Designing a minibinder for a PadR family regulator

The target is a DNA-binding transcriptional regulator of the PadR family from Bacteroidota, or possibly one domain of it. Its sequence is: MSSSKLLKGSLATIVLRLLEENDRMYGYEITQKVKELTAGEFKITEGALYPTLHKLEAEGLLTTETQPVDGRVRKYYSLTKEGNAAARSKVTELEEFIISLQKVLNPKLGLG

The starting design is a 73-residue minibinder with three helices: DEEDDEEEELYERFFRRMEETMPAVKREARERGDEKNIEKVILAAFRRLAREFGISEEFYVGMIDSVFEKYLQ

In silico complex, binder last:
């Protein structure tokens, strides 16, 4: 199983976390930030990202804003109040899951 | 789940079609001397293809930066 498939299972949480730490972002910017943070090891495809953004917006967790930029239309994504709460909850859930997996994969780490 | 997989597959097919189509779109623009309007040519092709795949303007407008970063280089 490729790292891209594992990343896809967490993509909504990753998006929420990035938007929690960055006031607003546009779609391409999100892909570049993930690539930067993971040293290129994980790459989000556009085919995974944009449906995820659409779903989060439909759930009321993101809001959008369009602005003219250099003669183009740019769509920015930001967290709603509900999105901020979801980001905290989902990040905690994912962190706890990762810790649990580490205990299975490396029992020495779980002794701490 | 199944609905998420179907929507993702639609978008993946869309971006694959973009990759297959855009080189010819750019080549044909160059051949007809329209390279100075290349941004408009790319955007028009993108909009036509998005419409073909049933992706509304509300949603495809968010992709425009990714399209230009990929195809203007």
């Amino acid at each position: 199983m490729s790292s891209s498939k594992l990343l896809k299972g967490s993509l909504a949480t990753i998006v929420l976390r990035l938007l929690e730490e960055n006031d607003r972002m546009y779609g391409y910017e999100i892909t570049q930030k993930v690539k930067e943070l993971t040293a290129g090891e994980f790459k989000i495809t556009e085919g995974a990202l944009y449906p995820t953004l659409h779903k989060l917006e439909a759930e009321g967790l993101l809001t959008t804003e369009t602005q003219p930029v250099d003669g183009r239309v740019r769509k920015y994504y930001s967290l709603t109040k509900e999105g901020n709460a979801a980001a905290r909850s989902k990040v905690t859930e994912l962190e706890e899951f990762i810790i649990s997996l580490q205990k299975v994969l490396n029992p020495k780490l779980g002794l701490g | 789940d199944e609905e998420d997989d179907e929507e993702e597959e639609l978008y993946e097919r869309f971006f694959r079609r973009m990759e297959e189509t855009m080189p010819a779109v750019k080549r044909e623009a160059r051949e007809r001397g329209d390279e100075k309007n290349i941004e408009k040519v790319i955007l028009a092709a993108f909009r036509r293809l998005a419409r073909e795949f049933g992706i509304s303007e509300e949603f495809y407008v968010g992709m425009i930066d990714s399209v230009f970063e990929k195809y203007l280089q």

The site takes in a helical surface of the target, including K8, E46, G47, Y50, P51 and H54, and a strand running from R72 to K75, with loops alongside. The binder faces it mainly with its first and third helices. All structures and binding outcomes here are computed, not measured. Each mutant is compared with the parent sequence, meaning the best design up to that point, and its edits are dropped unless they are said to be kept.

Does the mutant with F15->M and K70->Q improve binding to the target? No, a large regression is predicted. In the binder's first helix, F15 lies against the target's E46 and Y50, while methionine reaches only E46. In the third helix, neutral glutamine gives up the salt bridge from K70 to the target's E46. Either the missing ring or the missing charge could be responsible.

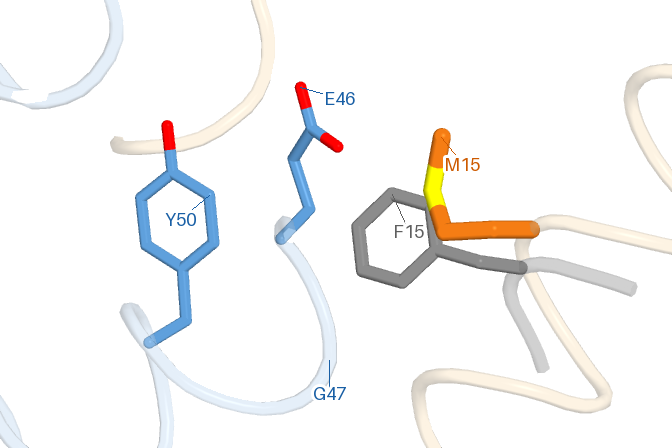
F15->M beside the target's E46, G47 and Y50, with the old side chain in gray, the new one in orange and target residues in blue. Dashes in these pictures mark polar contacts in a single prediction; the text counts only contacts that most of the models share.

Suppose E39->K and F59->R were present. Would this become a poorer binder? No, a better one is predicted, and both edits are kept. Position 39, in the second helix, loses its salt bridge to the target's R72, while R59, in the third, rests on the target's H54 as phenylalanine did. The binder's E12 gains a hydrogen bond to the target's T45, and its I64 meets R72. Added positive charge may suit so acidic a binder, but the contacts offer no clear explanation.

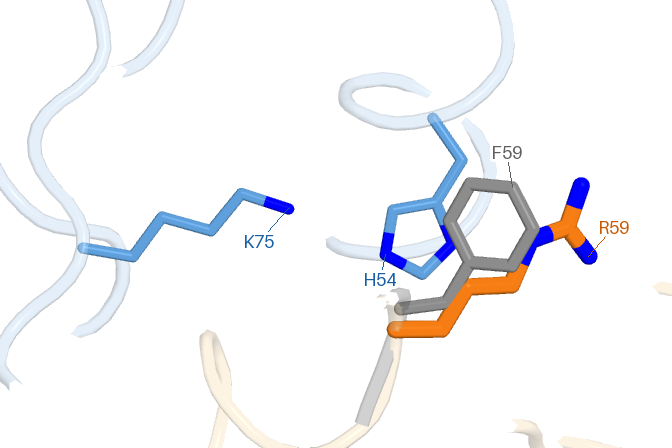
F59->R near the target's H54 and K75.

Is the pairing of E7->W and Y11->W affinity-enhancing, affinity-reducing or affinity-neutral? Strongly affinity-reducing, by prediction. Both edits lie in the first helix. W7 still touches the target's P51, but W11 loses the tyrosine's contact with G47 and its hydrogen bond to H54. The binder's nearby E8 and F15 also lose packing, so the bulky rings may keep this helix from seating closely.

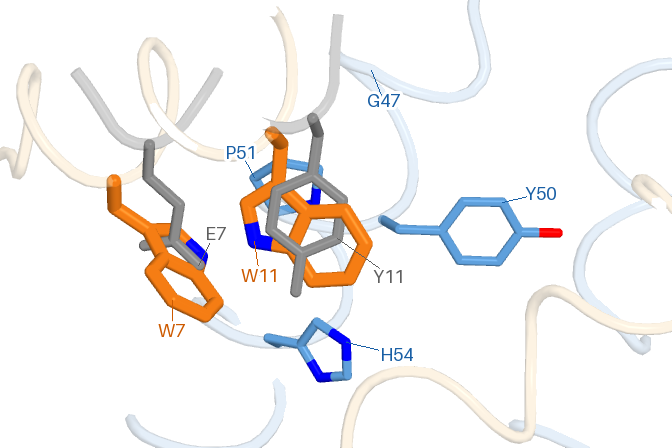
Y11->W and E7->W against the target's G47, Y50, P51 and H54.

If we swap in F15->Y and E58->D, does the binder hold on any differently? Yes, it is predicted to hold less well. Y15 stays against the target's E46 and G47 but leaves Y50. D58, in the third helix, keeps its backbone hydrogen bond to the target's K75 and adds a salt bridge there. However, the binder's D5 and K70 lose their salt bridges to K8 and E46, which may outweigh that gain.

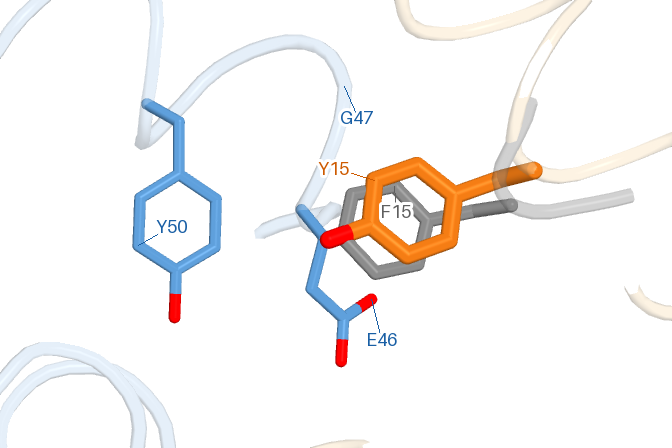
F15->Y beside the target's E46, G47 and Y50.

Do F15->V and S66->T together improve binding? No, the prediction is a severe regression, with no reliable placement on the target. In the parent sequence, F15 covers the target's E46, G47 and Y50, and S66, in the third helix, hydrogen-bonds to Y50. Valine has much less reach, and threonine's extra methyl may crowd that bond. Both also branch near the backbone, which helices tend to disfavor.

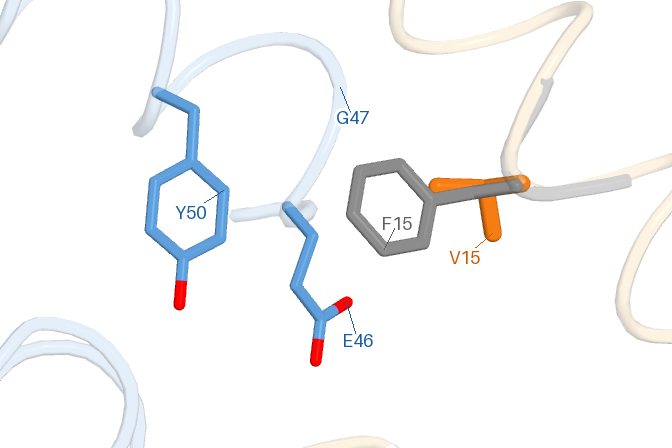
F15->V laid onto the earlier design's pose, with the target's E46, G47 and Y50.

With P23->L and I42->V in place, would this be a poorer binder? No, it is predicted to be a better one, and both edits join the parent sequence. Neither position contacts the target steadily, before or after. Removing proline may steady the first helix, and valine may alter how the second packs within the binder. Elsewhere, the binder's K39 gains a salt bridge to the target's D70, while its Y11 and F15 slip off Y50. Any benefit appears indirect.

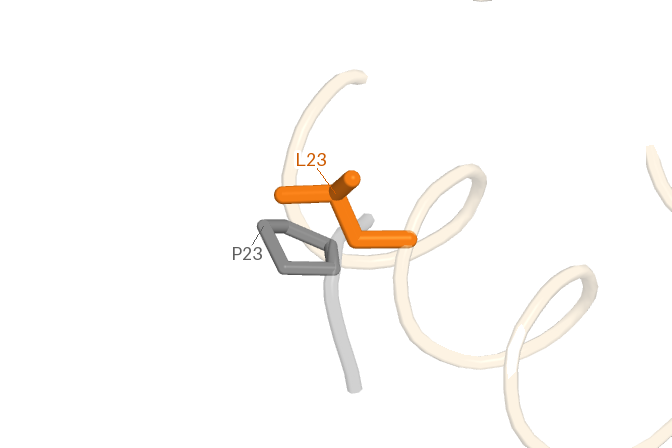
P23->L, with no target residue close enough to be drawn.

How should Y11->N with M63->I be classed: affinity-enhancing, reducing or neutral? Sharply reducing, according to the prediction, which finds no convincing bound arrangement. The binder's Y11 had rested on the target's G47 and P51, and M63, in the third helix, on E46 and Y50. Small, polar asparagine probably covers that surface poorly, and isoleucine lacks methionine's flexible reach.

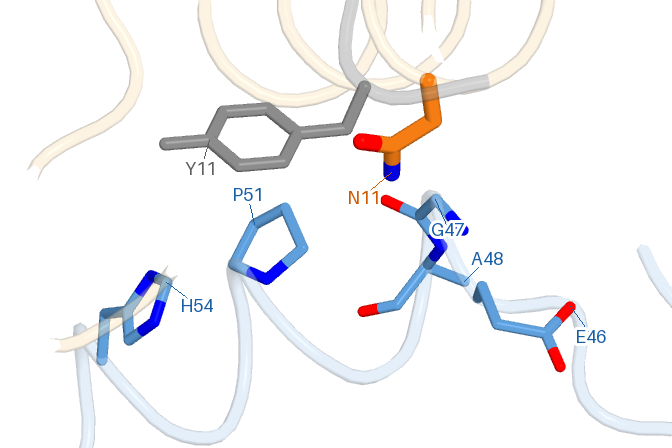
Y11->N laid onto the earlier design's pose, with the target's E46, G47, A48, P51 and H54.

Does swapping in E8->Q and D65->M change the binder's hold? Yes, the predicted hold is far weaker, and the model cannot position the binder with confidence. In the parent sequence, E8 of the first helix pairs with the target's K8, and D65 of the third with R72 and R74. Each edit removes a negative charge facing positive ones, a plausible cost in either place.

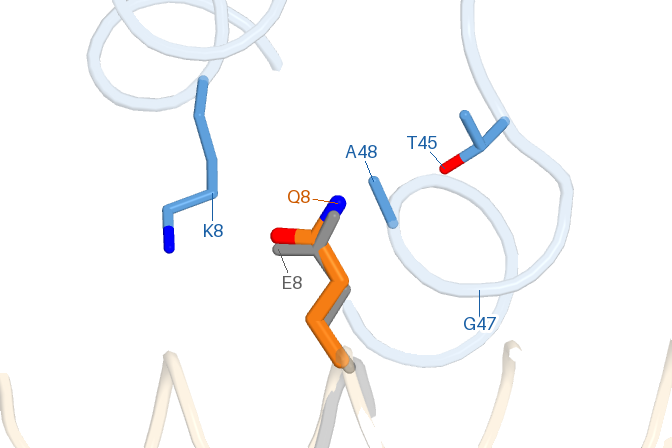
E8->Q laid onto the earlier design's pose, with the target's K8, T45, G47 and A48.

Is the mutant carrying D65->Q and F68->E an improvement? No, it is a large predicted regression. Q65 still lies against the target's Y26 and R74, but the salt bridges to R72 and R74 are gone. A turn along the helix, E68 only grazes R72, where phenylalanine had packed. A nearby acid apparently cannot make up for losing the aspartate and the ring together.

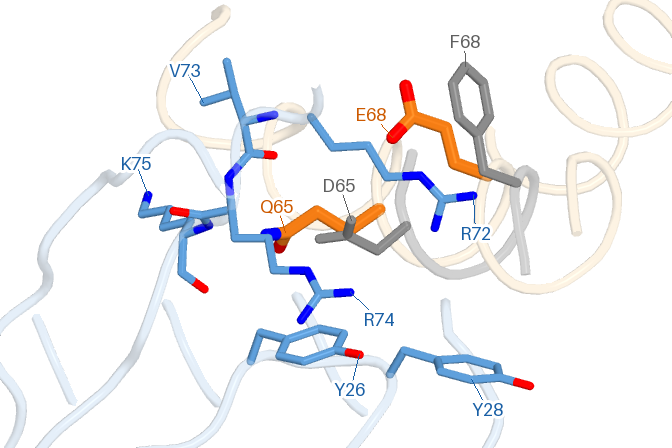
D65->Q and F68->E near the target's Y26, Y28, R72 and R74.

Suppose the binder had F15->H and D65->Y. Would it bind more poorly? Yes, much more poorly by prediction, with no dependable bound structure. Histidine puts a smaller, more polar ring where F15 met the target's E46. Tyrosine puts a bulky, uncharged group where D65 paired with the target's R72 and R74. This again suggests that the charge matters, though the histidine may share the blame.

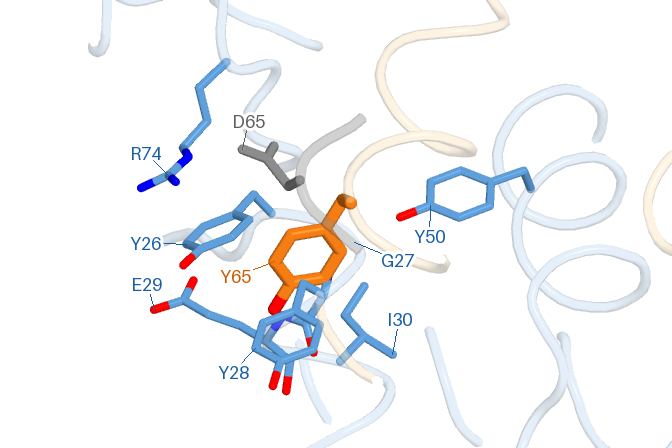
D65->Y laid onto the earlier design's pose, with target residues including Y26, Y28, Y50 and R74.

Do Y11->M and M63->W enhance affinity, reduce it or leave it alone? They are predicted to reduce it greatly. M11 makes no lasting contact where tyrosine covered the target's G47 and P51. W63 adds G47 to its contacts with E46 and Y50, but the binder's E58 and R59 lose backbone hydrogen bonds to K75 and H54. The larger ring may push the third helix out of position.

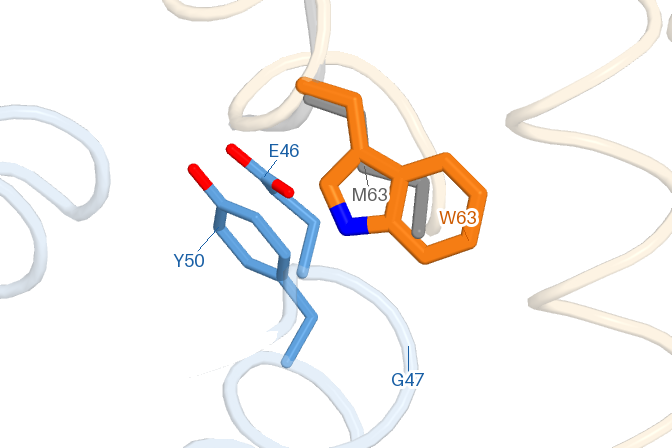
M63->W against the target's E46, G47 and Y50.

If we introduce E12->L and I64->V, does the binder grip any differently? Yes, its predicted grip weakens. In the first helix, L12 still touches the target's G47 but cannot form glutamate's hydrogen bond to T45. In the third, the shorter V64 hardly reaches the target's R72. Each edit gives something up without a visible gain.

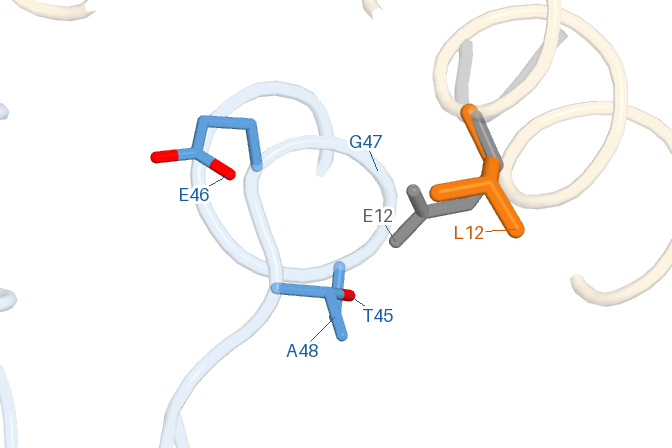
E12->L beside the target's T45, E46, G47 and A48.

Does D4->S with F15->Y improve binding? No, predicted binding is about the same, and the parent sequence stands. Serine drops the salt bridge from the start of the first helix to the target's K55, while Y15 meets E46 as phenylalanine does. That peripheral charge pair seems dispensable. Tyrosine also looks tolerable here, so its earlier setback may reflect E58->D or the different parent sequence.

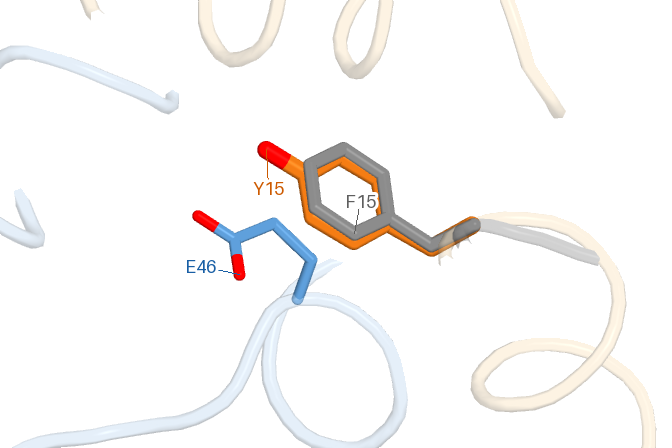
F15->Y next to the target's E46.

Would L43->N and S56->P make this a poorer binder? No, a better one is expected, and both edits are carried forward. In the second helix, L43 only brushes the target's G71 and R72, whereas asparagine's amide hydrogen-bonds to the G71 backbone. P56 makes no steady target contact but may stiffen the loop before the third helix. The binder's E69 also gains a salt bridge to R72. The new polar contacts are a plausible reason, though neither edit is tested alone.

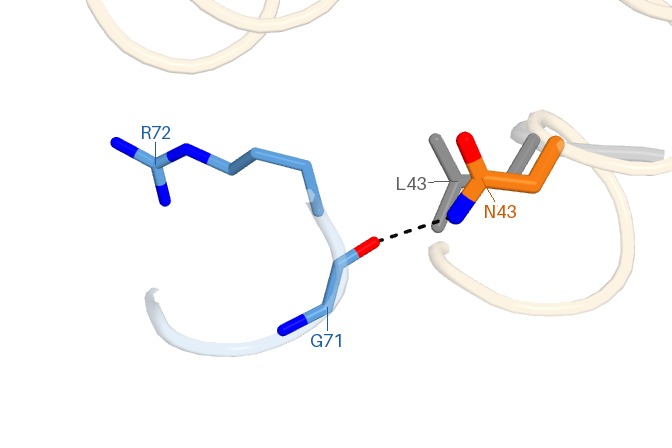
L43->N by the target's G71 and R72.

Would you call F68->Y with K70->I affinity-enhancing, reducing or neutral? The prediction is affinity-reducing. Y68 still lies on the target's R72, but I70 loses the salt bridge to E46 and most of its contact with Y28. The binder's E69 also loses its pairing with R72. As with the earlier glutamine, removing the lysine's charge may be part of the cost.

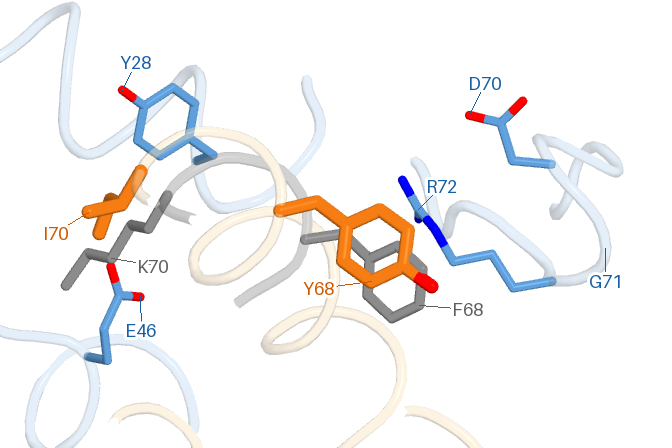
F68->Y and K70->I near the target's Y28, E46, D70, G71 and R72.

With E6->D and F68->I swapped in, is the hold any different? Yes, it is predicted to loosen. Position 6, in the first helix, has no steady target contact either way. I68 still touches the target's R72, yet the binder's N43 loses its hydrogen bond to G71, and E69 its salt bridge to R72. Phenylalanine may position that arginine and the adjoining loop better, although aspartate could also weaken the first helix.

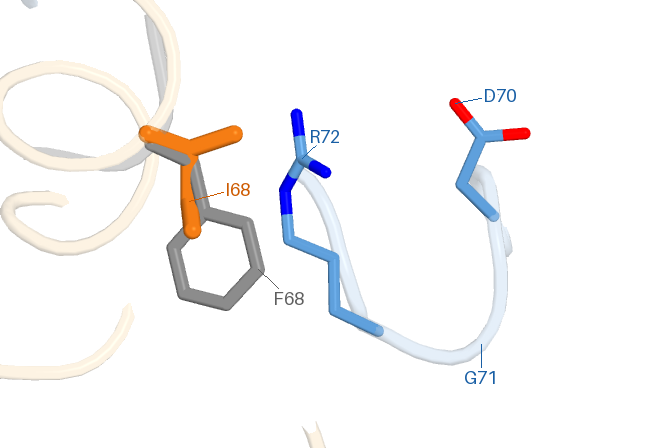
F68->I near the target's D70, G71 and R72.

Do Y11->L and R59->P bring an improvement? No, predicted binding is neither better nor worse, so the parent sequence stays. L11 keeps contact with the target's P51 but not G47, and P59 still rests on H54. The binder's E58 gains a salt bridge to K75, and its Y60 meets Y50. Position 11 can apparently do without a ring, at least when these other contacts form.

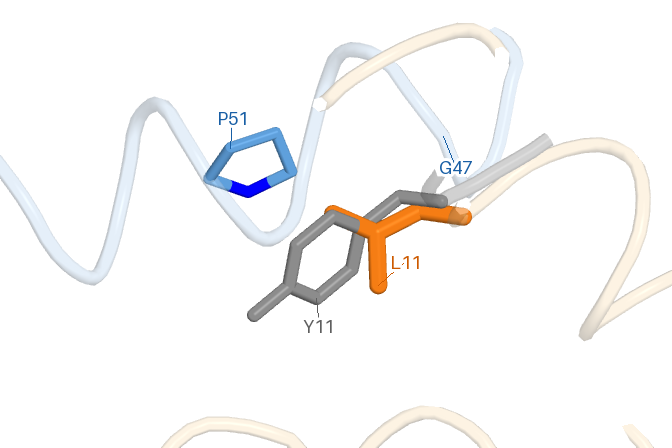
Y11->L beside the target's G47 and P51.

Suppose K39->R and D65->R were present. Would binding be poorer? Yes, far poorer by prediction, with no trustworthy placement of the binder. R39 retains the charge that paired with the target's D70, but R65 sets a positive charge against the target's R72 and R74. Repulsion there is the likelier cause.

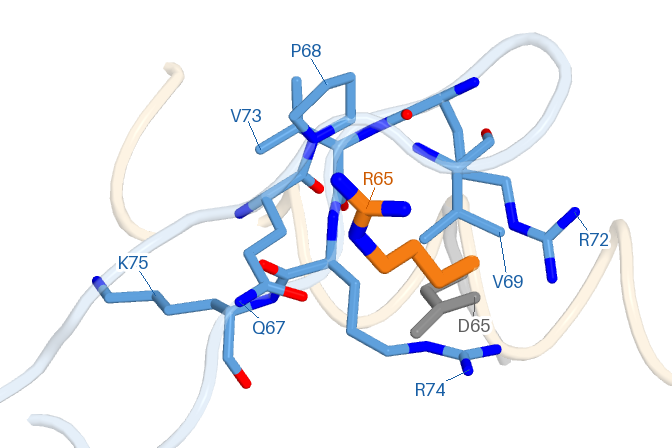
D65->R laid onto the earlier design's pose, with target residues including R72, V73, R74 and K75.

The best design overall carries P23->L, E39->K, I42->V, L43->N, S56->P and F59->R. It is predicted to bind far better than the starting design, and its interface is modelled with confidence. Its sequence is: DEEDDEEEELYERFFRRMEETMLAVKREARERGDEKNIKKVVNAAFRRLAREFGIPEERYVGMIDSVFEKYLQ

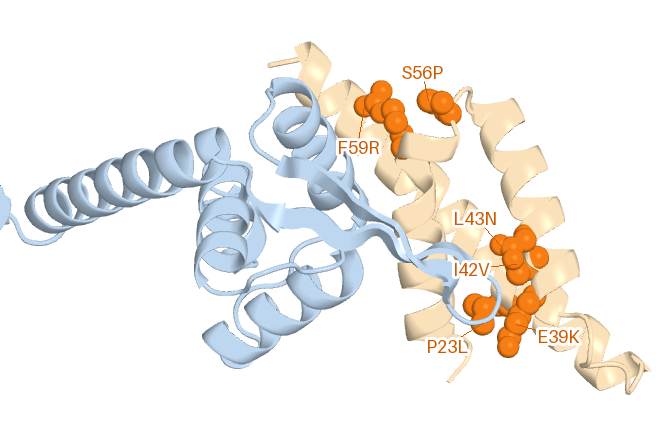
The whole final complex, with the target in pale blue, the binder in pale orange and side chains that differ from the start as orange spheres.

So what does this target want from a binder? Because the edits come in pairs, single positions are judged by inference. Most consistently, the predictions favor aspartate at binder position 65, facing the target's R72 and R74, since every mutant replacing it fares far worse. Around it they favor F68 and E69 against R72, K70 opposite the target's E46, and M63 and S66 on Y50. In the second helix, K39 and N43 suit the target's loop at D70 and G71.

In the first helix, the predictions favor acids at positions 8 and 12 for the target's K8 and T45, tyrosine or perhaps leucine at 11 over P51, and phenylalanine or tyrosine at 15 against E46. Away from the interface, L23, V42 and P56 accompany predicted gains. The changes to avoid are neutralizing or reversing the charge at 65, removing it at 70, placing tryptophan at 7, 11 or 63, and shrinking 11 to asparagine or 15 to valine.